# Side-chain changes in a nanobody against a macro domain-containing protein

The surface this nanobody covers on its target, a macro domain-containing protein, combines a helical face with neighbouring loops. The helical face mixes nonpolar and charged side chains, while the loops offer aromatic rings and exposed backbone.

Target sequence: MSAKRDIFVFGSNLAGRHGGGAARFALDNHGAVYGQGIGLQGNSYGIPTKDFYIETLPLDIIEDHVCSFKAFARQHDELTFYVTPIGCGLAGYKRPQIRPMFADMPSNCRFAETWDEAD

Starting nanobody (VHH, 123 residues): EVQLVESGGGVVQPGRSLRLSCAASGFTLHYYWVHWVRQAPGKGLEWIGNIADPDEAFYNPSLKSLVTISRDDSTNTLYLQMNSLRAEDTAIYYCARIHIYRGEIIEVPDDYWGKGTLVTVSS

Predicted complex (target, then binder):
């Protein structure tokens, strides 16, 4: 039995400019890659919550990217994903608007402790 | 319905240039990453690159000098410009909304692929 890699799941912009919030934290600490706006990068995974111009995505678009994340996670049970409250920082959504998108997460996904923090 | 339709393939002589188009419908390119991928006869899939915003494209290092990817959000169309074409560039060219990791294609159930457009480079 090999140890699973822990993957920090953060809200990104589509341009991968990781300039602030959880994206900057991922860049500095989890191997996120400047210029990569979506998907696995180092020990992190970007779910877009902002577009190429750093403007907030509509909720239905974020949900589609969350579905893509869940599909990816189901295919990679060798990884453990720690999901932060994406879209609830600089993008401006509230946790009750975002949390339902992560219903029925694969068993290798976990909610990070930051979900327990006040908006 | 998400659709990706490639066009612009055909028979070209070595040394010539060709521009391929990918018309997207059912989603806006503005919100997603879409990639160009090719498959030469008898070979596996080869990632070519993608474009993050109109001015920032990312390429397979082995192909970077040969191709340019661009995007027109007003027509929801992705482009692949290929220059100085060689016989080894003969392939089916696809645009796809897919997952890439370290330049490799990761197959997942929610991928969307075009039907492809054939480019034949023949002297």
């Amino acid at each position: 039995m090999s140890a699973k890699r822990d993957i920090f799941v953060f809200g990104s912009n589509l341009a991968g400019r990781h300039g602030g919030g959880a994206a900057r934290f991922a860049l500095d600490n989890h191997g996120a890659v400047y210029g990569q706006g979506i998907g696995l990068q180092g020990n992190s995974y970007g779910i877009p919550t902002k577009d190429f111009y750093i403007e907030t995505l509509p909720l239905d678009i974020i949900e589609d990217h969350v579905c893509s994340f869940k599909a990816f996670a189901r295919q990679h049970d060798e990884l453990t994903f720690y999901v932060t409250p994406i879209g609830c920082g600089l993008a401006g959504y509230k946790r009750p608007q975002i949390r339902p998108m992560f219903a029925d997460m694969p068993s290798n996904c976990r909610f990070a402790e930051t979900w327990d923090e006040a908006d | 319905e998400v659709q990706l339709v490639e066009s612009g393939g055909g028979v070209v002589q070595p040394g010539r240039s060709l521009r391929l188009s990918c018309a997207a419908s059912g989603f806006t390119l503005h919100y997603y990453w879409v990639h160009w991928v090719r498959q030469a006869p008898g070979k596996g899939l080869e990632w070519i690159g993608n474009i993050a915003d109109p001015d920032e494209a990312f390429y397979n290092p082995s192909l970077k000098s040969l191709v340019t990817i661009s995007r027109d959000d007003s027509t929801n169309t992705l482009y692949l410009q290929m220059n100085s074409l060689r016989a080894e560039d003969t392939a089916i060219y696809y645009c796809a909304r897919i997952h890439i990791y370290r330049g490799e294609i990761i197959e997942v159930p929610d991928d969307y692929w075009g039907k492809g457009t054939l480019v034949t480079v023949s002297s």

All structures and outcomes here come from computed predictions of the interface, not from measurement. Numbering runs sequentially along each chain and follows no antibody scheme.

Of the binder's three recognition loops, CDR1 spans the target's loops and helical face, CDR2 lies near target Phe52, and CDR3 gathers around target Phe72. Each mutant is made from, and compared with, the best design so far, called the baseline.

Mutant 1. Change Tyr31 to Ile and Trp33 to Ala in CDR1, plus Ile100 to His in CDR3, and you get a steep decline in predicted binding. Tyr31 normally rests against target Leu57, Pro58 and Ile61, while Trp33 covers target Leu14 and Gly35 through Ile38. The mutant cannot be placed reliably. Losing both rings is a plausible cause, but the three effects cannot be separated.

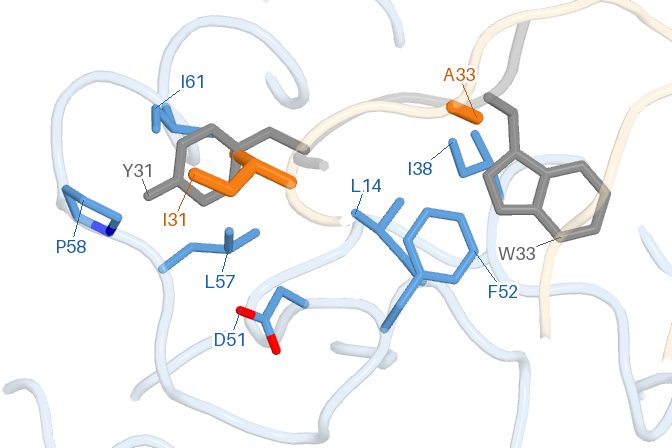
Tyr31 to Ile and Trp33 to Ala, with old side chains gray, new ones orange, and target residues including Leu14, Ile38 and Ile61 blue. These views use one predicted model apiece and draw its polar contacts as dashes; some don't hold up in repeat predictions, and the text doesn't count them.

Mutant 2. With Asp110 to Pro introduced in CDR3, predicted affinity falls. The aspartate hydrogen-bonds to target Ser68 and lies against target Ala71. Proline cannot make that side-chain bond and restricts the backbone, though without a dependable model of the mutant complex, either explanation is conjecture.

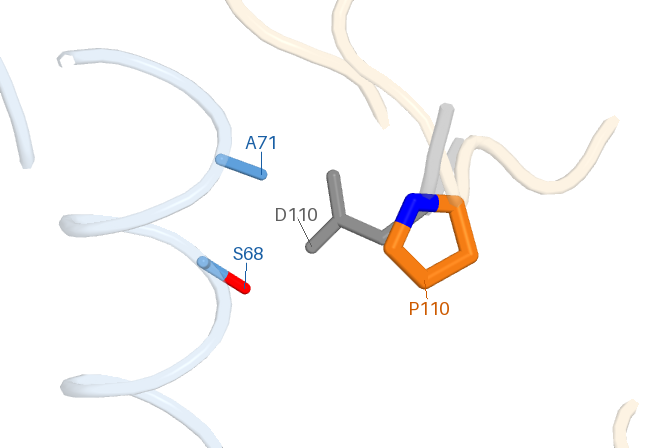
Asp110 to Pro beside target Ser68 and Ala71.

Mutant 3. Computed affinity following Tyr101 to Met in CDR3 turns out lower. The tyrosine leans on target Leu40. Methionine is flexible and lacks both ring and hydroxyl, but the mutant's placement is too uncertain to show which difference matters.

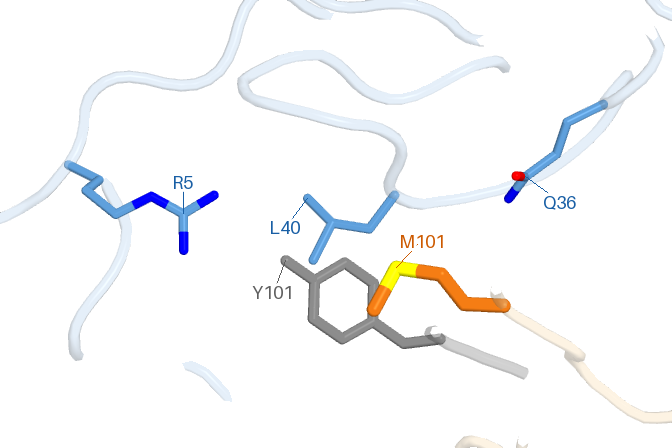
Tyr101 to Met near target Arg5, Gln36 and Leu40.

Mutant 4. Introduce Tyr101 to Ile and the result is a large drop in expected binding. Again no trustworthy binding arrangement emerges. Isoleucine might seem a natural partner for target Leu40, so hydrophobicity alone is apparently not what this position needs.

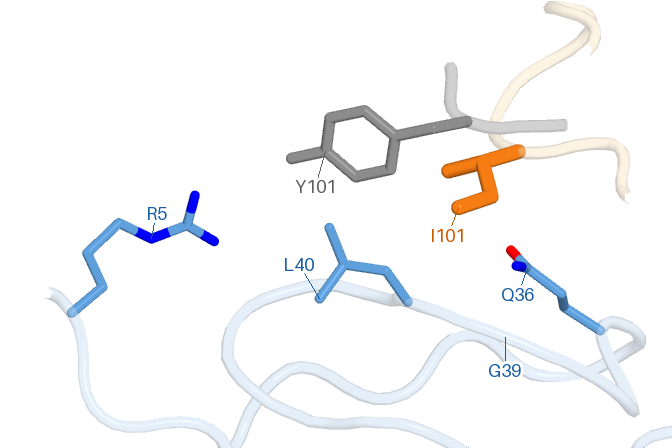
Tyr101 to Ile near target Gln36, Gly39 and Leu40.

Mutant 5. With Tyr31 to Val in place, modelled affinity falls sharply. The mutant's contacts are uncertain, but valine is probably too short to span target Leu57, Pro58 and Ile61 as the ring does. Shrinking this side chain is costly on its own, which may partly explain mutant 1.

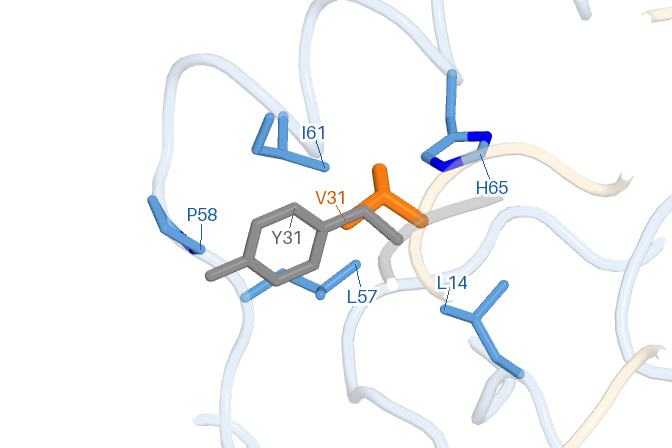
Tyr31 to Val, overlaid on the baseline's pose, with target Leu57, Pro58, Ile61 and His65.

Mutant 6. Predicted affinity after Tyr101 to Asp turns out essentially unchanged, so the baseline stays. Aspartate only grazes target Leu40, suggesting that the ring's contact is dispensable. Taken with methionine and isoleucine, this hints that the position prefers a side chain bearing a polar group.

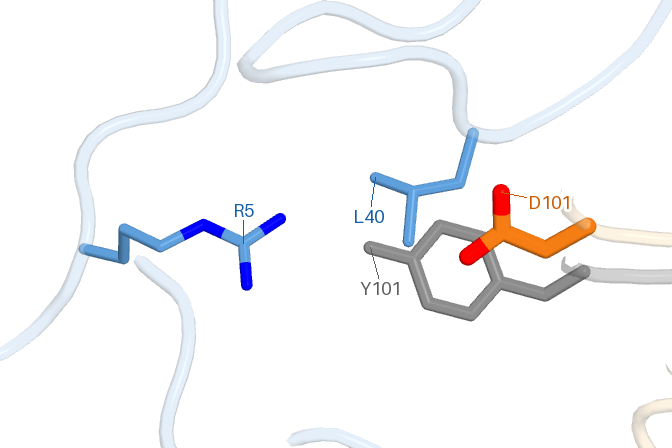
Tyr101 to Asp with target Arg5 and Leu40.

Mutant 7. Combine Tyr32 to Ser, Trp33 to Ile and Asp110 to Asn, and predicted binding declines. The original residues hydrogen-bond to the target's Asp64, Leu14 backbone and Ser68, respectively. Serine has less reach and isoleucine has no side-chain donor, but the complex is poorly defined and no single mutation can be blamed.

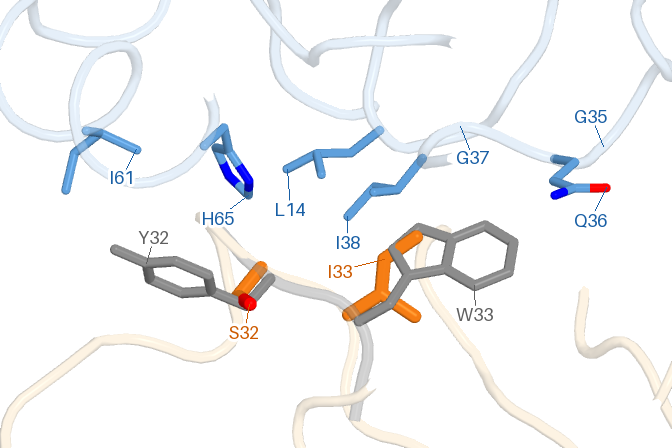
Trp33 to Ile and Tyr32 to Ser among target Leu14, Ile38, Ile61 and His65.

Mutant 8. With Ile100 to Thr introduced, computed affinity rises, and this mutant becomes the baseline. Isoleucine brushes target Gln36; threonine brushes both that residue and target Leu40, and binder His99 now settles against target Ser68. A smaller, polar residue may help seat CDR3, though such light contacts hardly explain the gain.

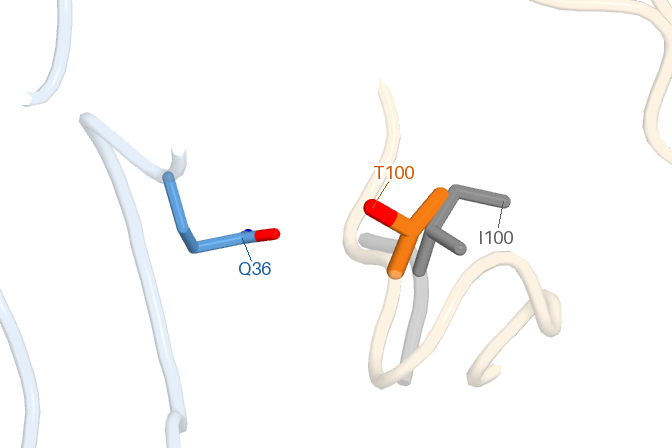
Ile100 to Thr beside target Gln36.

Mutant 9. Expected affinity following Arg97 to Ser in CDR3 comes out lower. Arginine forms a salt bridge with target Asp64, whereas the short, neutral serine makes no lasting contact. Binder Tyr32 also trades its packing against target Asp64 for target Ile61, so the charge pair may help position its neighbours.

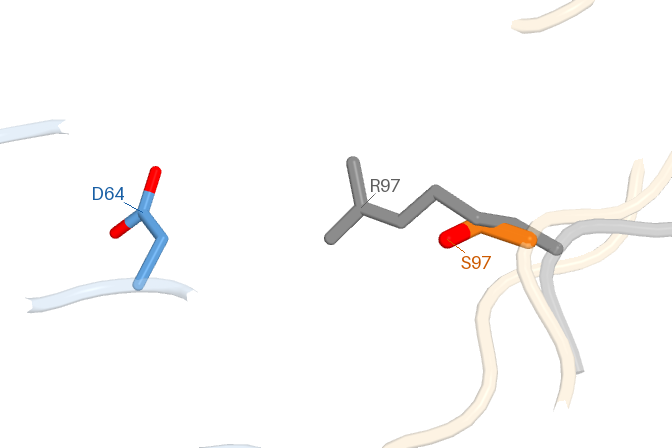
Arg97 to Ser with target Asp64.

Mutant 10. Introduce Asp53 to Gly in CDR2 and you get a large improvement in predicted binding, which is carried forward. A salt bridge to target Arg17 disappears, and glycine scarcely reaches target Phe52. However, binder Pro54 now meets target Tyr53, binder Glu56 meets target Phe52, and binder Asp110 pairs with target Arg74. Glycine's small size and backbone freedom probably let the loop nestle against the two rings.

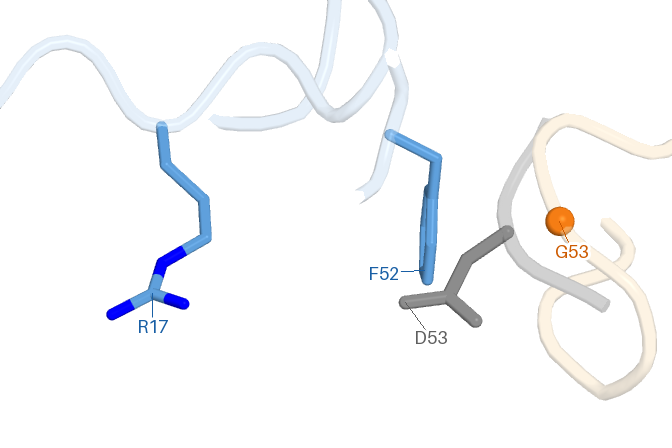
Asp53 to Gly with target Arg17 and Phe52.

Mutant 11. With Gly53 to Ser in place, modelled affinity falls. Serine itself presses against target Phe52, as does binder His30, but the contacts just gained by binder Pro54 and Glu56 vanish. Even a small side chain here seems to cost the surrounding loop its fit.

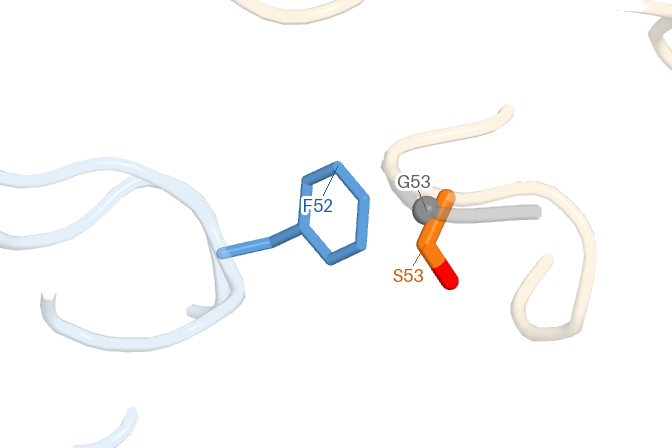
Gly53 to Ser beside target Phe52.

Mutant 12. Predicted affinity following His99 to Asp, Tyr101 to Asn and Asp110 to Asn turns out much lower. His99 hydrogen-bonds to target Tyr45 and Ser68 and lies against target Phe72; aspartate merely skims them. Asn101 gives up the baseline's bond to the backbone of target Gly42, and Asn110 exchanges the salt bridge to target Arg74 for a hydrogen bond to target Ser68. Any of these could contribute.

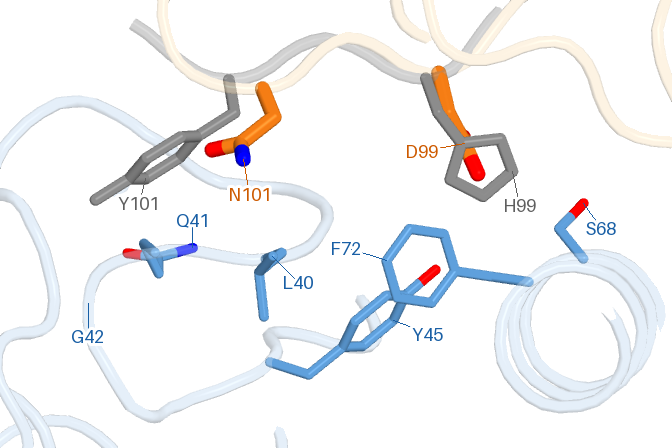
His99 to Asp and Tyr101 to Asn with target Leu40, Tyr45, Ser68 and Phe72.

Mutant 13. Change Trp33 to Val and computed binding declines steeply. Tryptophan donates a hydrogen bond to the backbone of target Leu14 and spreads over target Gln36, Gly37 and Ile38. Valine keeps only the last of these contacts. This loop surface appears to need a broad side chain with a donor group.

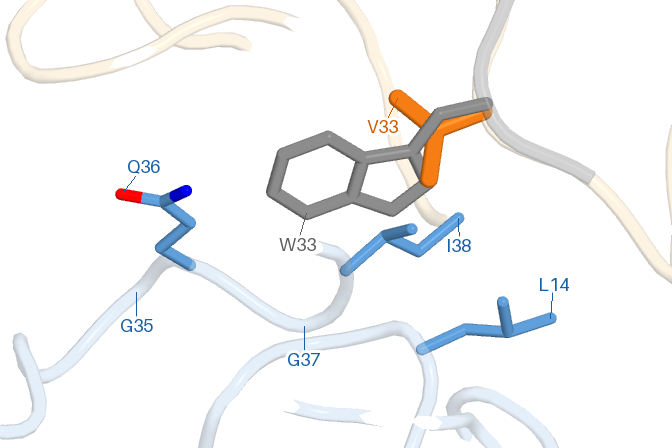
Trp33 to Val with target Leu14 and Gly35 through Ile38.

Mutant 14. With Trp33 to Tyr, Glu56 to Asn and Tyr101 to Ser introduced, predicted affinity rises, and all three enter the baseline. Tyr33 keeps much of the ring packing and hydrogen-bonds to the target backbone at Gly37 as well as Leu14. Asn56 stays against target Phe52, while Ser101 bonds to the target backbone at Leu40 instead of Gly42. These backbone bonds plausibly help, but the credit belongs to the set.

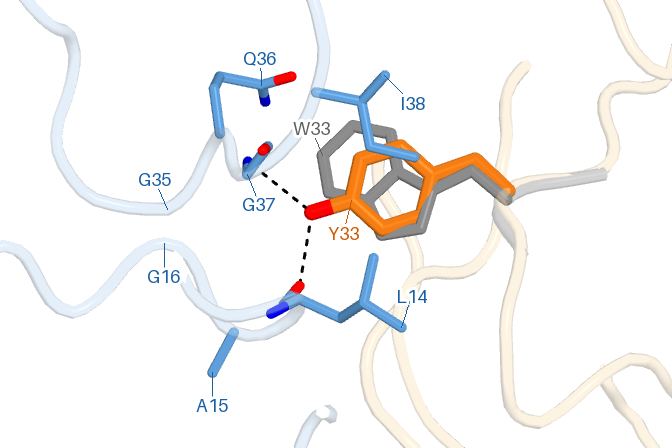
Trp33 to Tyr with target Leu14, Gly37 and Ile38.

Mutant 15. Modelled affinity after Arg97 to Gln proves far lower. Glutamine is fairly long and polar, yet it keeps no steady hold on the target, and the salt bridge to target Asp64 is gone. Alongside the serine result, this suggests that the position depends on arginine's charge and reach.

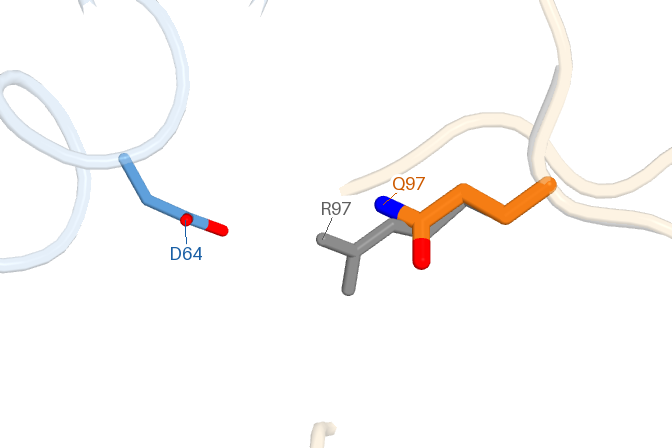
Arg97 to Gln with target Asp64.

Mutant 16. Introduce Val108 to Leu in CDR3 and what follows is a large loss of expected binding. Leucine retains valine's contacts with target Ala71 and Phe72 and adds target Ser68. Meanwhile, binder Arg97 loses its salt bridge and binder His99 leaves target Phe72. The extra bulk probably displaces more valuable interactions.

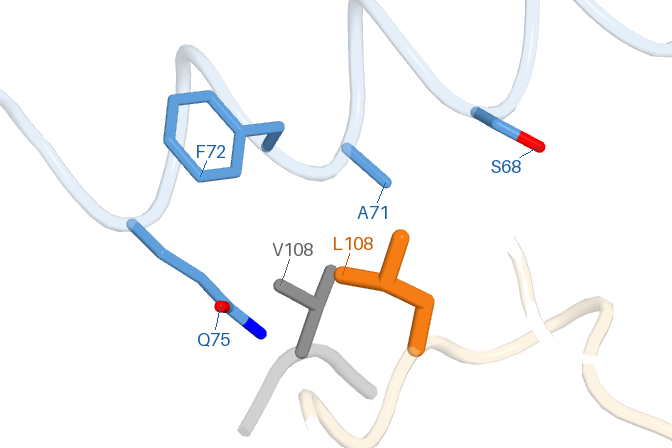
Val108 to Leu among target Ser68, Ala71, Phe72 and Gln75.

Mutant 17. With Val108 to Asp in place, predicted affinity falls a long way. Aspartate still meets target Phe72 but loses target Ala71, and binder His99 loses its hydrogen bonds to target Tyr45 and Ser68. A charge is probably costly to bury against this nonpolar patch.

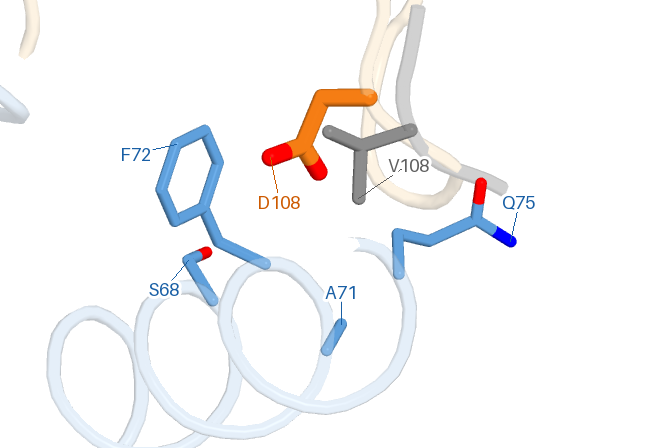
Val108 to Asp among target Ser68, Ala71, Phe72 and Gln75.

Mutant 18. Computed affinity following His30 to Asn, Tyr32 to Leu and Asp110 to Ser turns out much lower. Asn30 lacks histidine's hydrogen bond to target Asp51, and Leu32 lacks tyrosine's to target Asp64, which Ser110 now engages. The whole binder shifts, and its Arg97 salt bridge breaks. Which mutation drives the movement is unresolved.

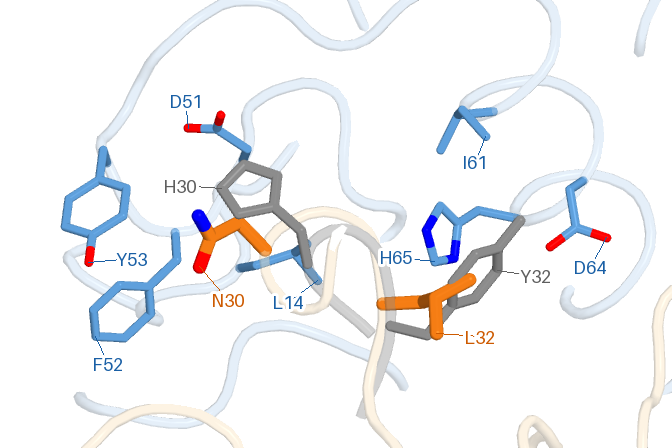
His30 to Asn and Tyr32 to Leu with target Asp51, Tyr53, Asp64 and His65.

The best design overall is mutant 14, which has a confidently modelled interface and is predicted to bind far better than the start. It carries Trp33 to Tyr, Asp53 to Gly, Glu56 to Asn, Ile100 to Thr and Tyr101 to Ser.

Final sequence: EVQLVESGGGVVQPGRSLRLSCAASGFTLHYYYVHWVRQAPGKGLEWIGNIAGPDNAFYNPSLKSLVTISRDDSTNTLYLQMNSLRAEDTAIYYCARIHTSRGEIIEVPDDYWGKGTLVTVSS

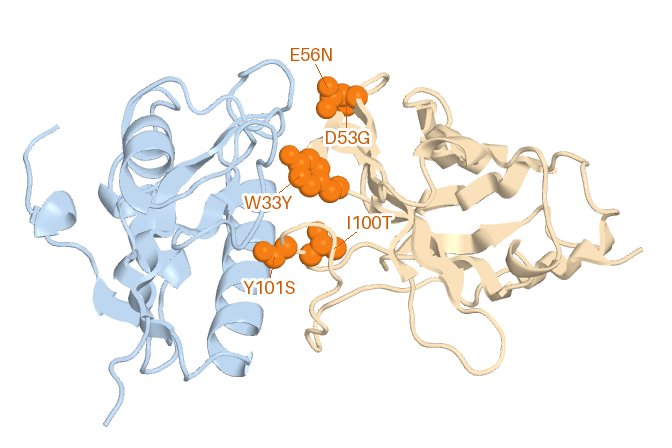
The whole final complex, with the target pale blue, the binder pale orange and side chains that differ from the start as orange spheres.

For this target, the predictions favor aromatic side chains in the binder's CDR1: Tyr31 across target Leu57, Pro58 and Ile61, and a hydrogen-bonding ring at position 33 beside target Leu14. Along the helical face, they favor binder Arg97 opposite target Asp64 and a compact, nonpolar Val108 against target Ala71 and Phe72. Binder His30, Tyr32 and His99 supply hydrogen bonds that look worth keeping, although each is changed only in combination.

Elsewhere on the binder, the predictions favor modest side chains: glycine at 53, threonine at 100 and something polar at 101. They argue against shrinking the rings at 31 and 33, neutralizing 97, enlarging or charging 108, putting methionine or isoleucine at 101, and putting proline at 110. Above all, they favor residues that let their neighbours fit, even at the price of a direct contact.